The surface this binder covers is a largely hydrophobic stretch of β-strands and neighbouring loops on a proteasome assembly chaperone family protein from a Candidatus Helarchaeota archaeon. The binder is a helical miniprotein of 83 residues. Every structure here is modelled, and every change in binding is a computer prediction, with nothing measured at the bench.

Target sequence: MEKKEIEWHSWMEKDQTNPLRLHLTEVENGIFLIISDRGPRIGTIAIGIPNISIKSQIDASSVPIVFGVRNELFCRAIAERVAHICQKIVIANVFLPDESPELAQRSLKFAEEAIREYFSARGKTSTEK

Starting binder sequence: SMDEILELFTQEDLGELLIRILNAYVAGRKSGKVSEEDIRNLKSFVRDVSSNITDREVIENVIEFLRRNGREDAAEVLEEVLS

The predicted pose of the binder on its target:
């Protein structure tokens, strides 16, 4: 195993009264993504696999009740979209103050912009749109 | 390292993360559409998370939860990783 120090990359939303924050780090087997309106905090967790659009992943175990049931579909959408863009496994942790559709769409846009910026600076973007 | 990231999680939160990774791994394998590299990375995540769960009750609860919900395949993967 190669020993590397974890490096976090951070973004803050522009032109917002209560800006969202995004933290990203690459690990050997994928990407950890944290989105919140405050410091890092455990929220809803979803796993994104590149190029997977299996709509029939319907099982009770993919919607755990322990925590993070709010925004479950949105968190999955973020994880899947980011995995598609970066072509890596994504573990997304999303803590939003509410479940409004506006906040969800705002968060997705913010995440996409941050991810594209991150990988564009490294000369790699595997997916258009 | 991965250990530094996993410090953000309580033992119970790690159990939740493990369930989600196991389900993704099994779903990915069954789909036939996931690259071998991504499959290996998913299984590597299963190992990383499970190795950071020190509370045996958490592991047992994960296995029981998976079995109760008809996910014997995911439970077997976890048992294999832990052996």
């Amino acid at each position: 195993m190669e020993k590397k120090e974890i490096e976090w990359h951070s973004w803050m939303e522009k032109d917002q009264t209560n800006p969202l924050r995004l933290h990203l780090t690459e690990v050997e087997n994928g990407i950890f993504l944290i989105i919140s309106d405050r410091g890092p905090r455990i929220g809803t967790i979803a796993i994104g696999i590149p190029n997977i659009s299996i709509k029939s992943q319907i099982d009770a175990s993919s919607v755990p009740i322990v925590f993070g049931v709010r925004n479950e579909l949105f968190c999955r959408a973020i994880a899947e979209r980011v995995a598609h863009i970066c072509q890596k496994i994504v573990i997304a942790n999303v803590f939003l103050p509410d479940e409004s559709p506006e906040l969800a769409q705002r968060s997705l846009k913010f995440a996409e912009e941050a991810i594209r910026e991150y990988f564009s600076a490294r000369g790699k973007t595997s997916t258009e749109k | 390292s991965m250990d530094e990231i996993l410090e953000l999680f309580t033992q119970e939160d790690l159990g939740e993360l493990l369930i989600r990774i196991l389900n993704a791994y099994v779903a990915g394998r069954k789909s036939g559409k996931v690259s071998e590299e991504d499959i290996r990375n998913l299984k590597s995540f299963v190992r990383d998370v499970s190795s950071n769960i020190t509370d045996r009750e958490v592991i047992e609860n994960v296995i029981e939860f998976l079995r109760r919900n008809g996910r014997e395949d995911a439970a077997e993967v976890l048992e294999e990783v832990l052996s």

The binder's first helix lies against the target's Ile6, Trp8, Val27 and Phe32. Its second crosses the target's Ile42, Ile45 and Ile47, and its third meets the target's Asn29, Ile49 and Ile89. All mutations are in the binder, and each mutant is compared with the working design, the best so far, which is initially the starting sequence.

With p.Ile5Val + p.Ile19Val, predicted binding is essentially unchanged, so the working design stays. In the first helix, Val5 keeps the target's Ile6 and Phe32 but lets go of Trp8 and Thr25, while the binder's Leu8 picks up Trp8, perhaps compensating. Position 19, in the second helix, has no lasting target contact in either form.

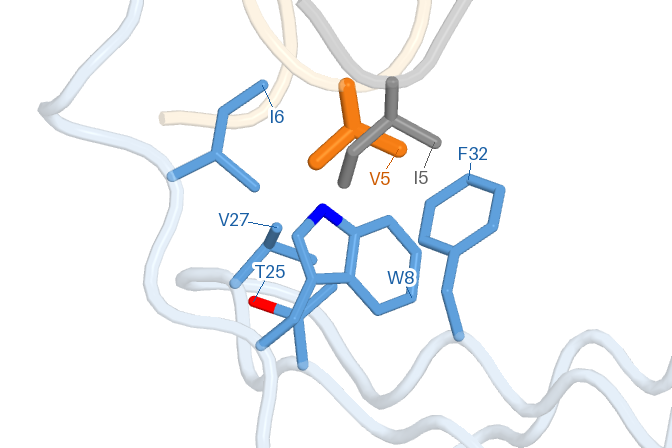
Close-up of p.Ile5Val by the target's Ile6, Trp8, Thr25, Val27 and Phe32, with the old side chain gray, the new one orange and target residues blue. These views use one predicted model apiece and draw its polar contacts as dashes; a bond that most other predictions lack is treated as absent in the text.

Predicted binding is much weaker for p.Glu4Tyr + p.Ile5Lys, which is set aside. The model cannot place this mutant reliably, so there are no new contacts to read. Glu4 originally touches the target's Ile6, and Ile5 sits among Ile6, Trp8, Thr25 and Phe32. Lysine probably brings charge into a greasy patch, though the tyrosine may contribute.

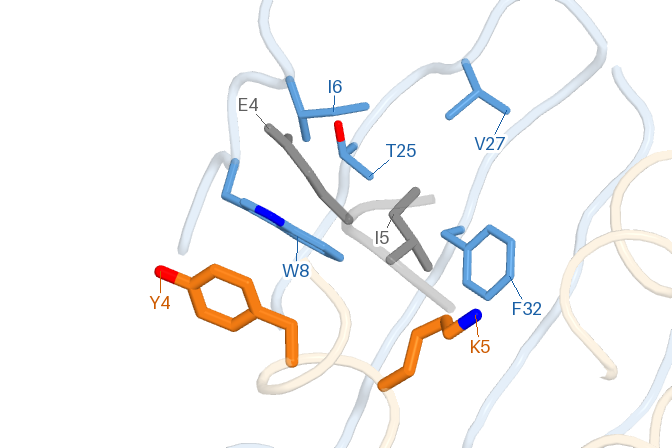
p.Glu4Tyr + p.Ile5Lys, overlaid on the working design's pose, near the target's Ile6, Trp8 and Phe32.

The pair p.Ser1Thr + p.Ile21Thr also gives far weaker predicted binding. Residue 1 only brushes the target's N-terminal loop, before and after. In the second helix, Ile21 rests on the target's Ile47, whereas the smaller, more polar Thr21 hardly reaches it, and the binder's Phe45 loses the target's Val27. Poorer hydrophobic packing seems the likelier cause.

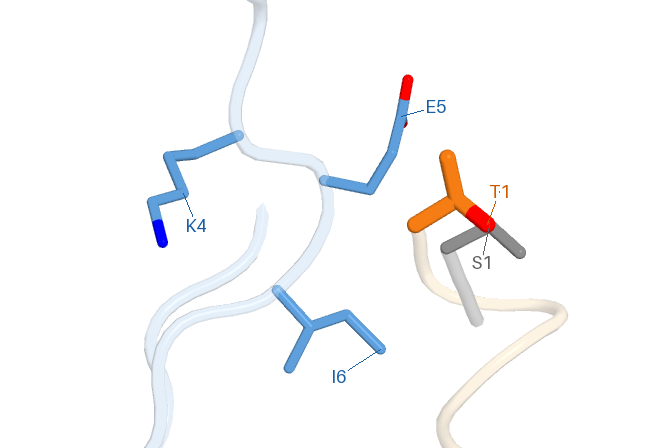
p.Ser1Thr beside the target's Lys4, Glu5 and Ile6.

For p.Glu12Lys + p.Ala24Gln, predicted binding is much weaker, and no dependable complex emerges. Both positions belong to the second helix, where Glu12 grazes the target's Phe67 and Ala24 sits against Ile47. An alanine in contact suggests a close approach with little room for glutamine, but the charge reversal at 12 cannot be excluded.

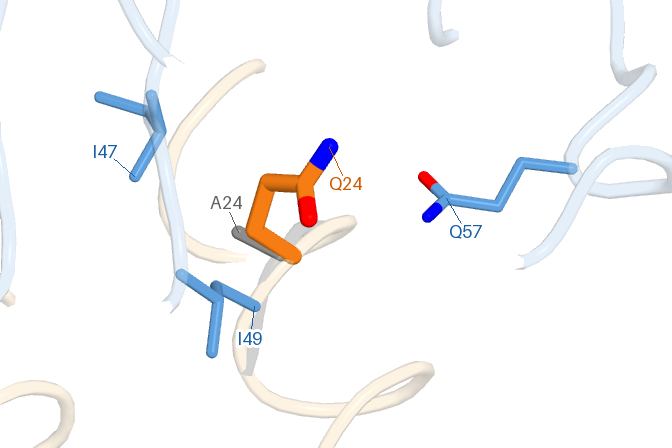
p.Ala24Gln, overlaid on the working design's pose, with the target's Ile47, Ile49 and Gln57.

Introducing p.Arg20Met + p.Asn41Gln leaves predicted binding far weaker and the binder's placement uncertain. Arg20, in the second helix, lies along the target's Ile45, hydrogen-bonds to its backbone and forms a salt bridge with Glu72. Methionine can imitate arginine's nonpolar stem but not its charged tip. Lengthening Asn41, a third-helix neighbour of the target's Asn29, may add to the loss.

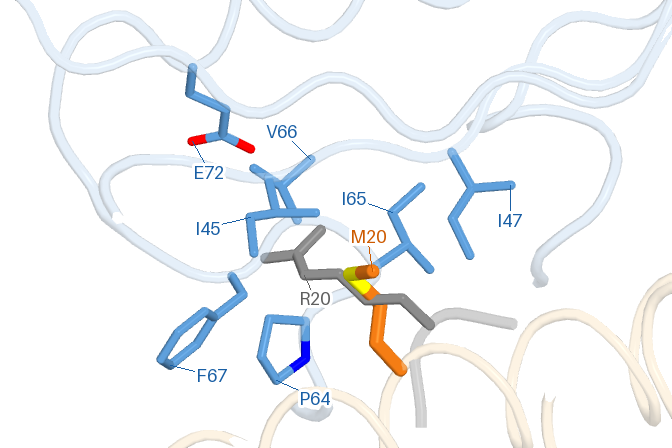
p.Arg20Met among target residues including Ile45, Phe67 and Glu72.

With p.Leu42Ile + p.Asn69Asp, predicted binding is much weaker. In the third helix, the binder's Ile42 touches the target's Ile49 and Ile89 just as leucine does, and Asp69 in the fourth helix gains a contact with the target's Pro64. These contacts do not explain the drop. Isoleucine's branch near the backbone suits helices less well, which is one possibility; the added charge is another.

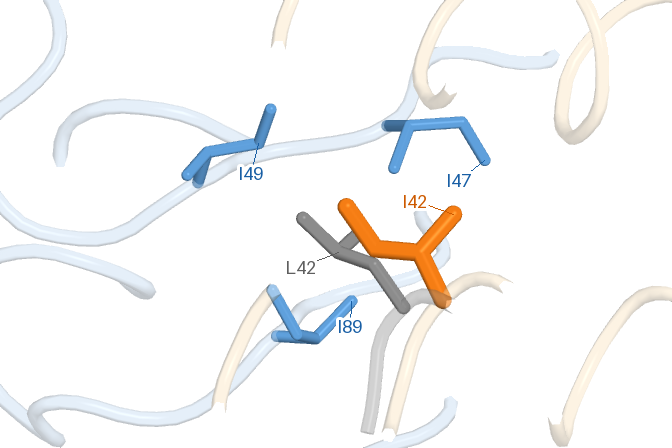
p.Leu42Ile next to the target's Ile47, Ile49 and Ile89.

The mutant p.Leu17Asn + p.Leu42Glu has far weaker predicted binding and no trustworthy docked structure. Leu17, in the second helix, normally covers the target's Ile45 and Ile91, while Leu42 covers Ile49 and Ile89. Polar groups pay to shed their water, and isoleucine side chains offer no hydrogen bonds in return, so either replacement could be costly.

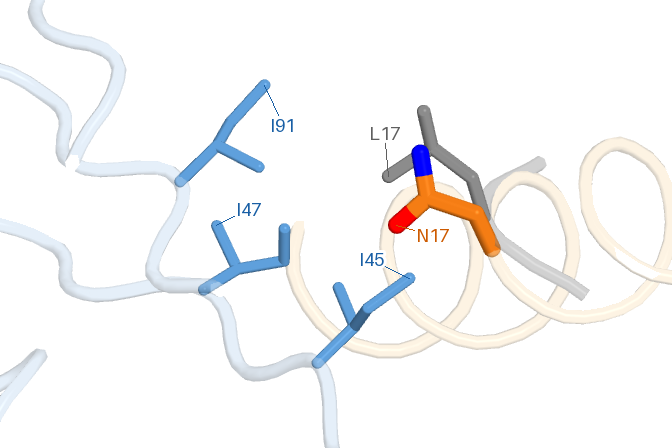
p.Leu17Asn, overlaid on the working design's pose, facing the target's Ile45, Ile47 and Ile91.

Predicted binding is much weaker with p.Glu12Ile + p.Ile19Phe, and the model finds no convincing arrangement. Glu12 only skims the target's Phe67 and Ile19 has no steady target partner, so the old contacts explain little. Valine is tolerated at 19; a bulky ring there might disturb the binder's own fold, or the glutamate at 12 might matter more than it appears to.

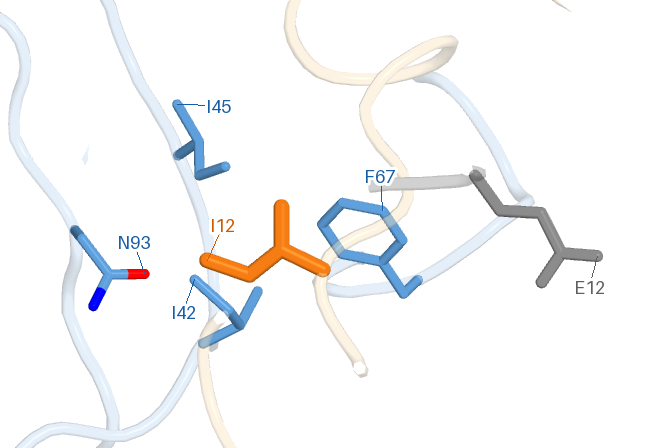
p.Glu12Ile, overlaid on the working design's pose, near the target's Ile42, Ile45, Phe67 and Asn93.

Combining p.Asp38Glu + p.Asp48Met makes predicted binding far weaker, with the pose unresolved. On the third helix, Asp38 nestles against the target's Pro50 and Ile89, and Asp48 hydrogen-bonds to Asn29. Glutamate may be too long for the first site, and methionine gives up the polar bond at the second. Their effects cannot be separated.

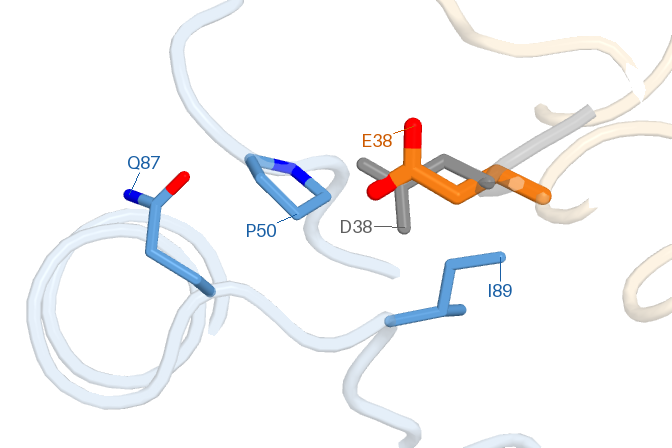
p.Asp38Glu alongside the target's Pro50, Gln87 and Ile89.

For p.Ala24Leu + p.Leu42Glu, predicted binding is again much weaker, without a reliable model of the complex. Leucine chemically matches the target's Ile47, which Ala24 touches, but may be too large. Because Glu42 also brings charge toward the target's Ile49 and Ile89, this mutant says little about position 24 alone.

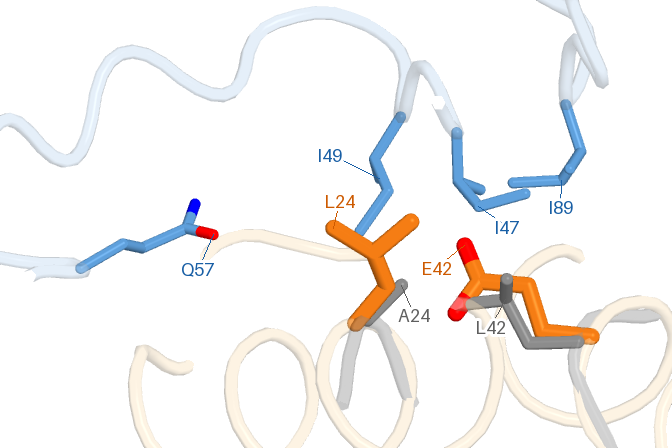
p.Ala24Leu + p.Leu42Glu, overlaid on the working design's pose, with the target's Ile47, Ile49, Gln57 and Ile89.

With p.Ile21Glu + p.Ala24Val comes far weaker predicted binding, and the binder has no settled position. The original residues, one helical turn apart, share the target's Ile47. A carboxylate at 21 and extra bulk at 24 could each spoil that fit, consistent with the earlier mutants at both positions.

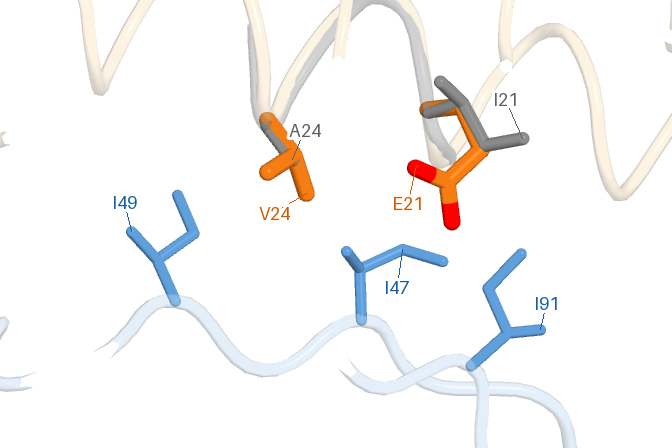
p.Ile21Glu + p.Ala24Val, overlaid on the working design's pose, by the target's Ile47, Ile49 and Ile91.

The mutations p.Asp13Lys + p.Leu42Ser yield much weaker predicted binding and no credible pose. Asp13, early in the second helix, touches the target's Ile42, and lysine changes both its length and its charge. At the binder's position 42, serine is probably too small and polar to replace leucine against the target's Ile49 and Ile89.

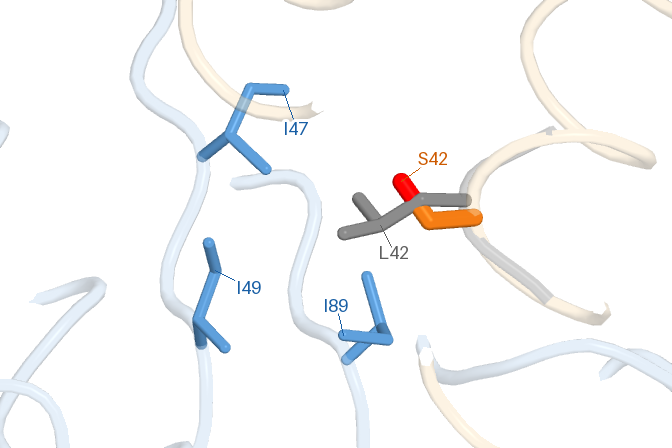
p.Leu42Ser, overlaid on the working design's pose, opposite the target's Ile47, Ile49 and Ile89.

With p.Asn23Val + p.Phe45Trp, predicted binding is stronger, and this mutant becomes the working design. In the third helix, Trp45 retains phenylalanine's contacts with the target's Val27, Gly30, Ile89 and Ile91, leaves Asn29 and reaches Val90. The binder's Ser44 and Asp48 lose their hydrogen bonds to Asn29, which therefore look dispensable here. The larger ring plausibly fills this hydrophobic site better. Position 23, in the second helix, stays clear of the target, though an indirect contribution is possible.

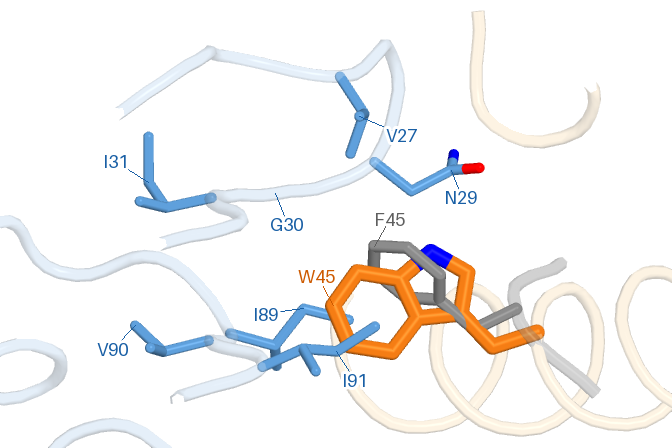
p.Phe45Trp with target residues including Val27, Gly30, Ile89, Val90 and Ile91.

Against this new working design, p.Leu42Asn + p.Phe65Ile shows far weaker predicted binding and cannot be placed with confidence. Asparagine is near leucine in size but presumably too polar for the target's Ile49 and Ile89. Phe65, in the fourth helix, touches the target's Val63 in the working design, so losing its ring may also matter.

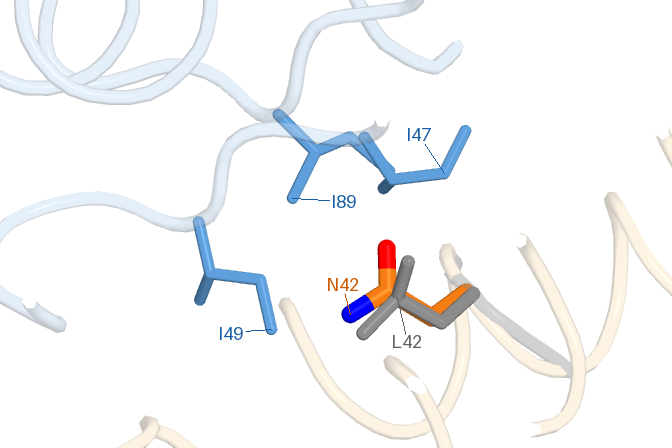
p.Leu42Asn, overlaid on the working design's pose, near the target's Ile47, Ile49 and Ile89.

Predicted binding is stronger with p.Ile5Val + p.Asn69Arg, and both mutations join the working design. Val5 holds the target's Val27 and Phe32 but releases Ile6, Trp8 and Thr25. Asn69 lies against the target's Val63 and Pro64, whereas Arg69 only grazes Pro64. The contacts do not account for the gain. Val5 brought no benefit in its earlier pairing, hinting at arginine, perhaps through charge or helix stability, but the background has changed too.

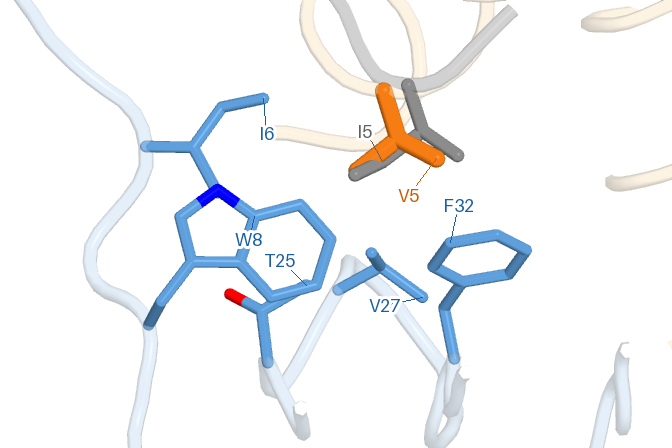
p.Ile5Val with the target's Ile6, Trp8, Thr25, Val27 and Phe32.

For p.Val5His + p.Asn41Arg, predicted binding is much weaker. His5 adds the target's Ile6 and Thr25 to Val27 and Phe32. Arg41 keeps the target's Ile89 and trades Asn29 for a hydrogen bond to the backbone of Glu28, which the binder's Ser1 also bonds to. Meanwhile, Trp45 loses the target's Val90. More contacts need not mean a better fit: a polar ring at 5 or a shifted tryptophan could outweigh them.

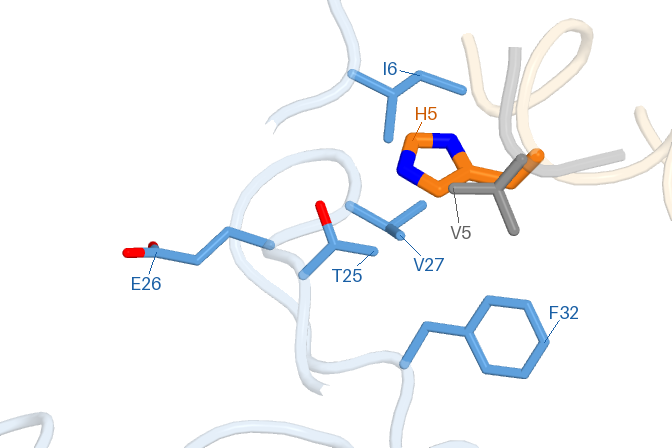
p.Val5His amid the target's Ile6, Thr25, Glu26, Val27 and Phe32.

The pair p.Glu4Lys + p.Val23Ile leaves predicted binding about the same and is not carried forward. Lys4 stays on the target's Ile6 and swaps the target's Lys4 for Lys3, while position 23 remains out of contact. The tolerated charge reversal suggests that this edge of the interface is permissive.

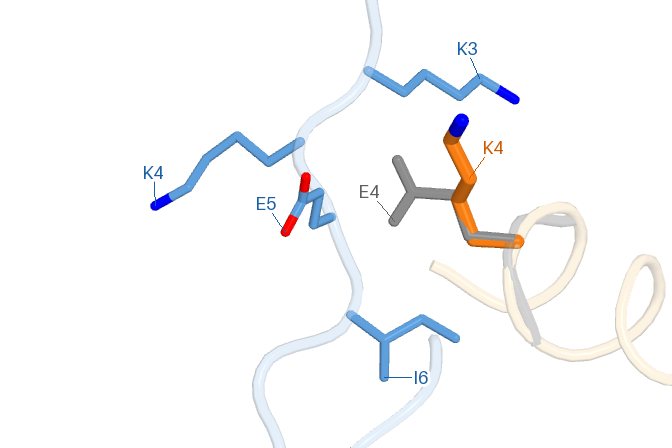
p.Glu4Lys beside the target's Lys3, Lys4, Glu5 and Ile6.

With p.Arg20Ala + p.Asn41Asp, predicted binding is weaker, and the working design stands. Ala20 touches the target's Ile47 but gives up Ile45 and the Glu72 salt bridge. Asp41 keeps the target's Asn29 and loses Ile89, and the binder's Phe65 slips off Val63. Both mutants lacking Arg20 fare worse, which argues for the salt bridge, although both also alter Asn41.

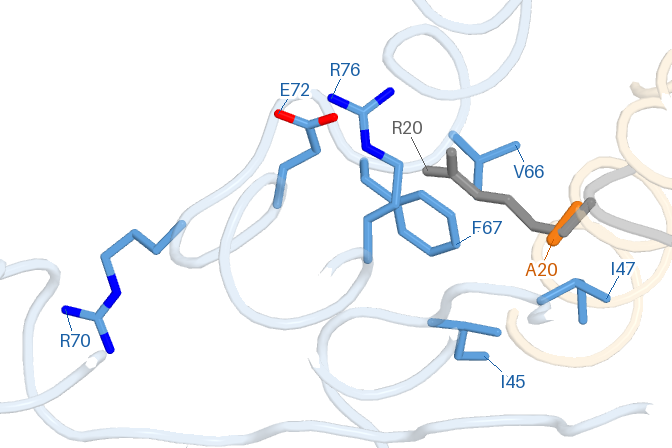
p.Arg20Ala with target residues including Ile45, Ile47 and Glu72.

The best design overall carries p.Ile5Val + p.Asn23Val + p.Phe45Trp + p.Asn69Arg. Its predicted binding is much stronger than the starting binder's, and its interface is modelled with confidence.

Final binder sequence: SMDEVLELFTQEDLGELLIRILVAYVAGRKSGKVSEEDIRNLKSWVRDVSSNITDREVIENVIEFLRRRGREDAAEVLEEVLS

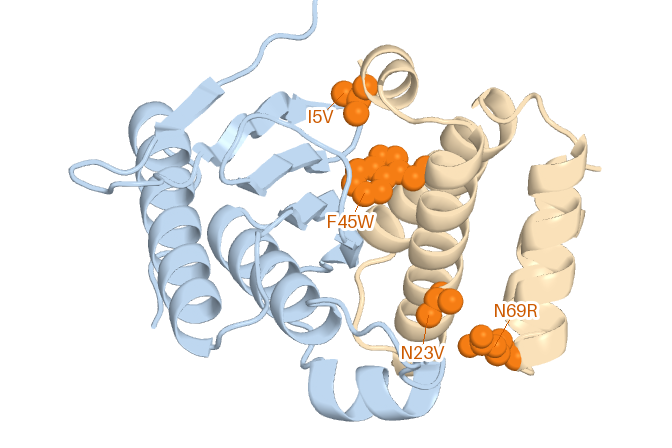
The whole final complex, with the target pale blue, the binder pale orange and side chains that differ from the start as orange spheres.

The predictions favor closely fitted hydrophobic side chains on this target, although paired mutations make each assignment an inference. At binder position 45 they favor tryptophan, which spans the target's Val27, Gly30 and Ile89 to Ile91 and, in the final model, hydrogen-bonds to the Glu28 backbone. They favor leucine at 42 against the target's Ile49 and Ile89, leucine at 17 against Ile91, and isoleucine at 21 with a small alanine at 24 against Ile47. Position 5 suits valine or isoleucine, facing the target's Val27 and Phe32. Among polar residues, the favored choices are arginine at 20, paired with the target's Glu72, and asparagine at 41. Arginine at 69 accompanies a gain, for reasons that remain unclear.

The changes to avoid, on these predictions, are polar or charged groups at binder positions 5, 17, 21 and 42, extra bulk at 24, and removal of Arg20. Even isoleucine at 42 is suspect, as are changes to Glu12, Asp13, Asp38 and Phe65. Positions 4 and 23 appear to allow more freedom.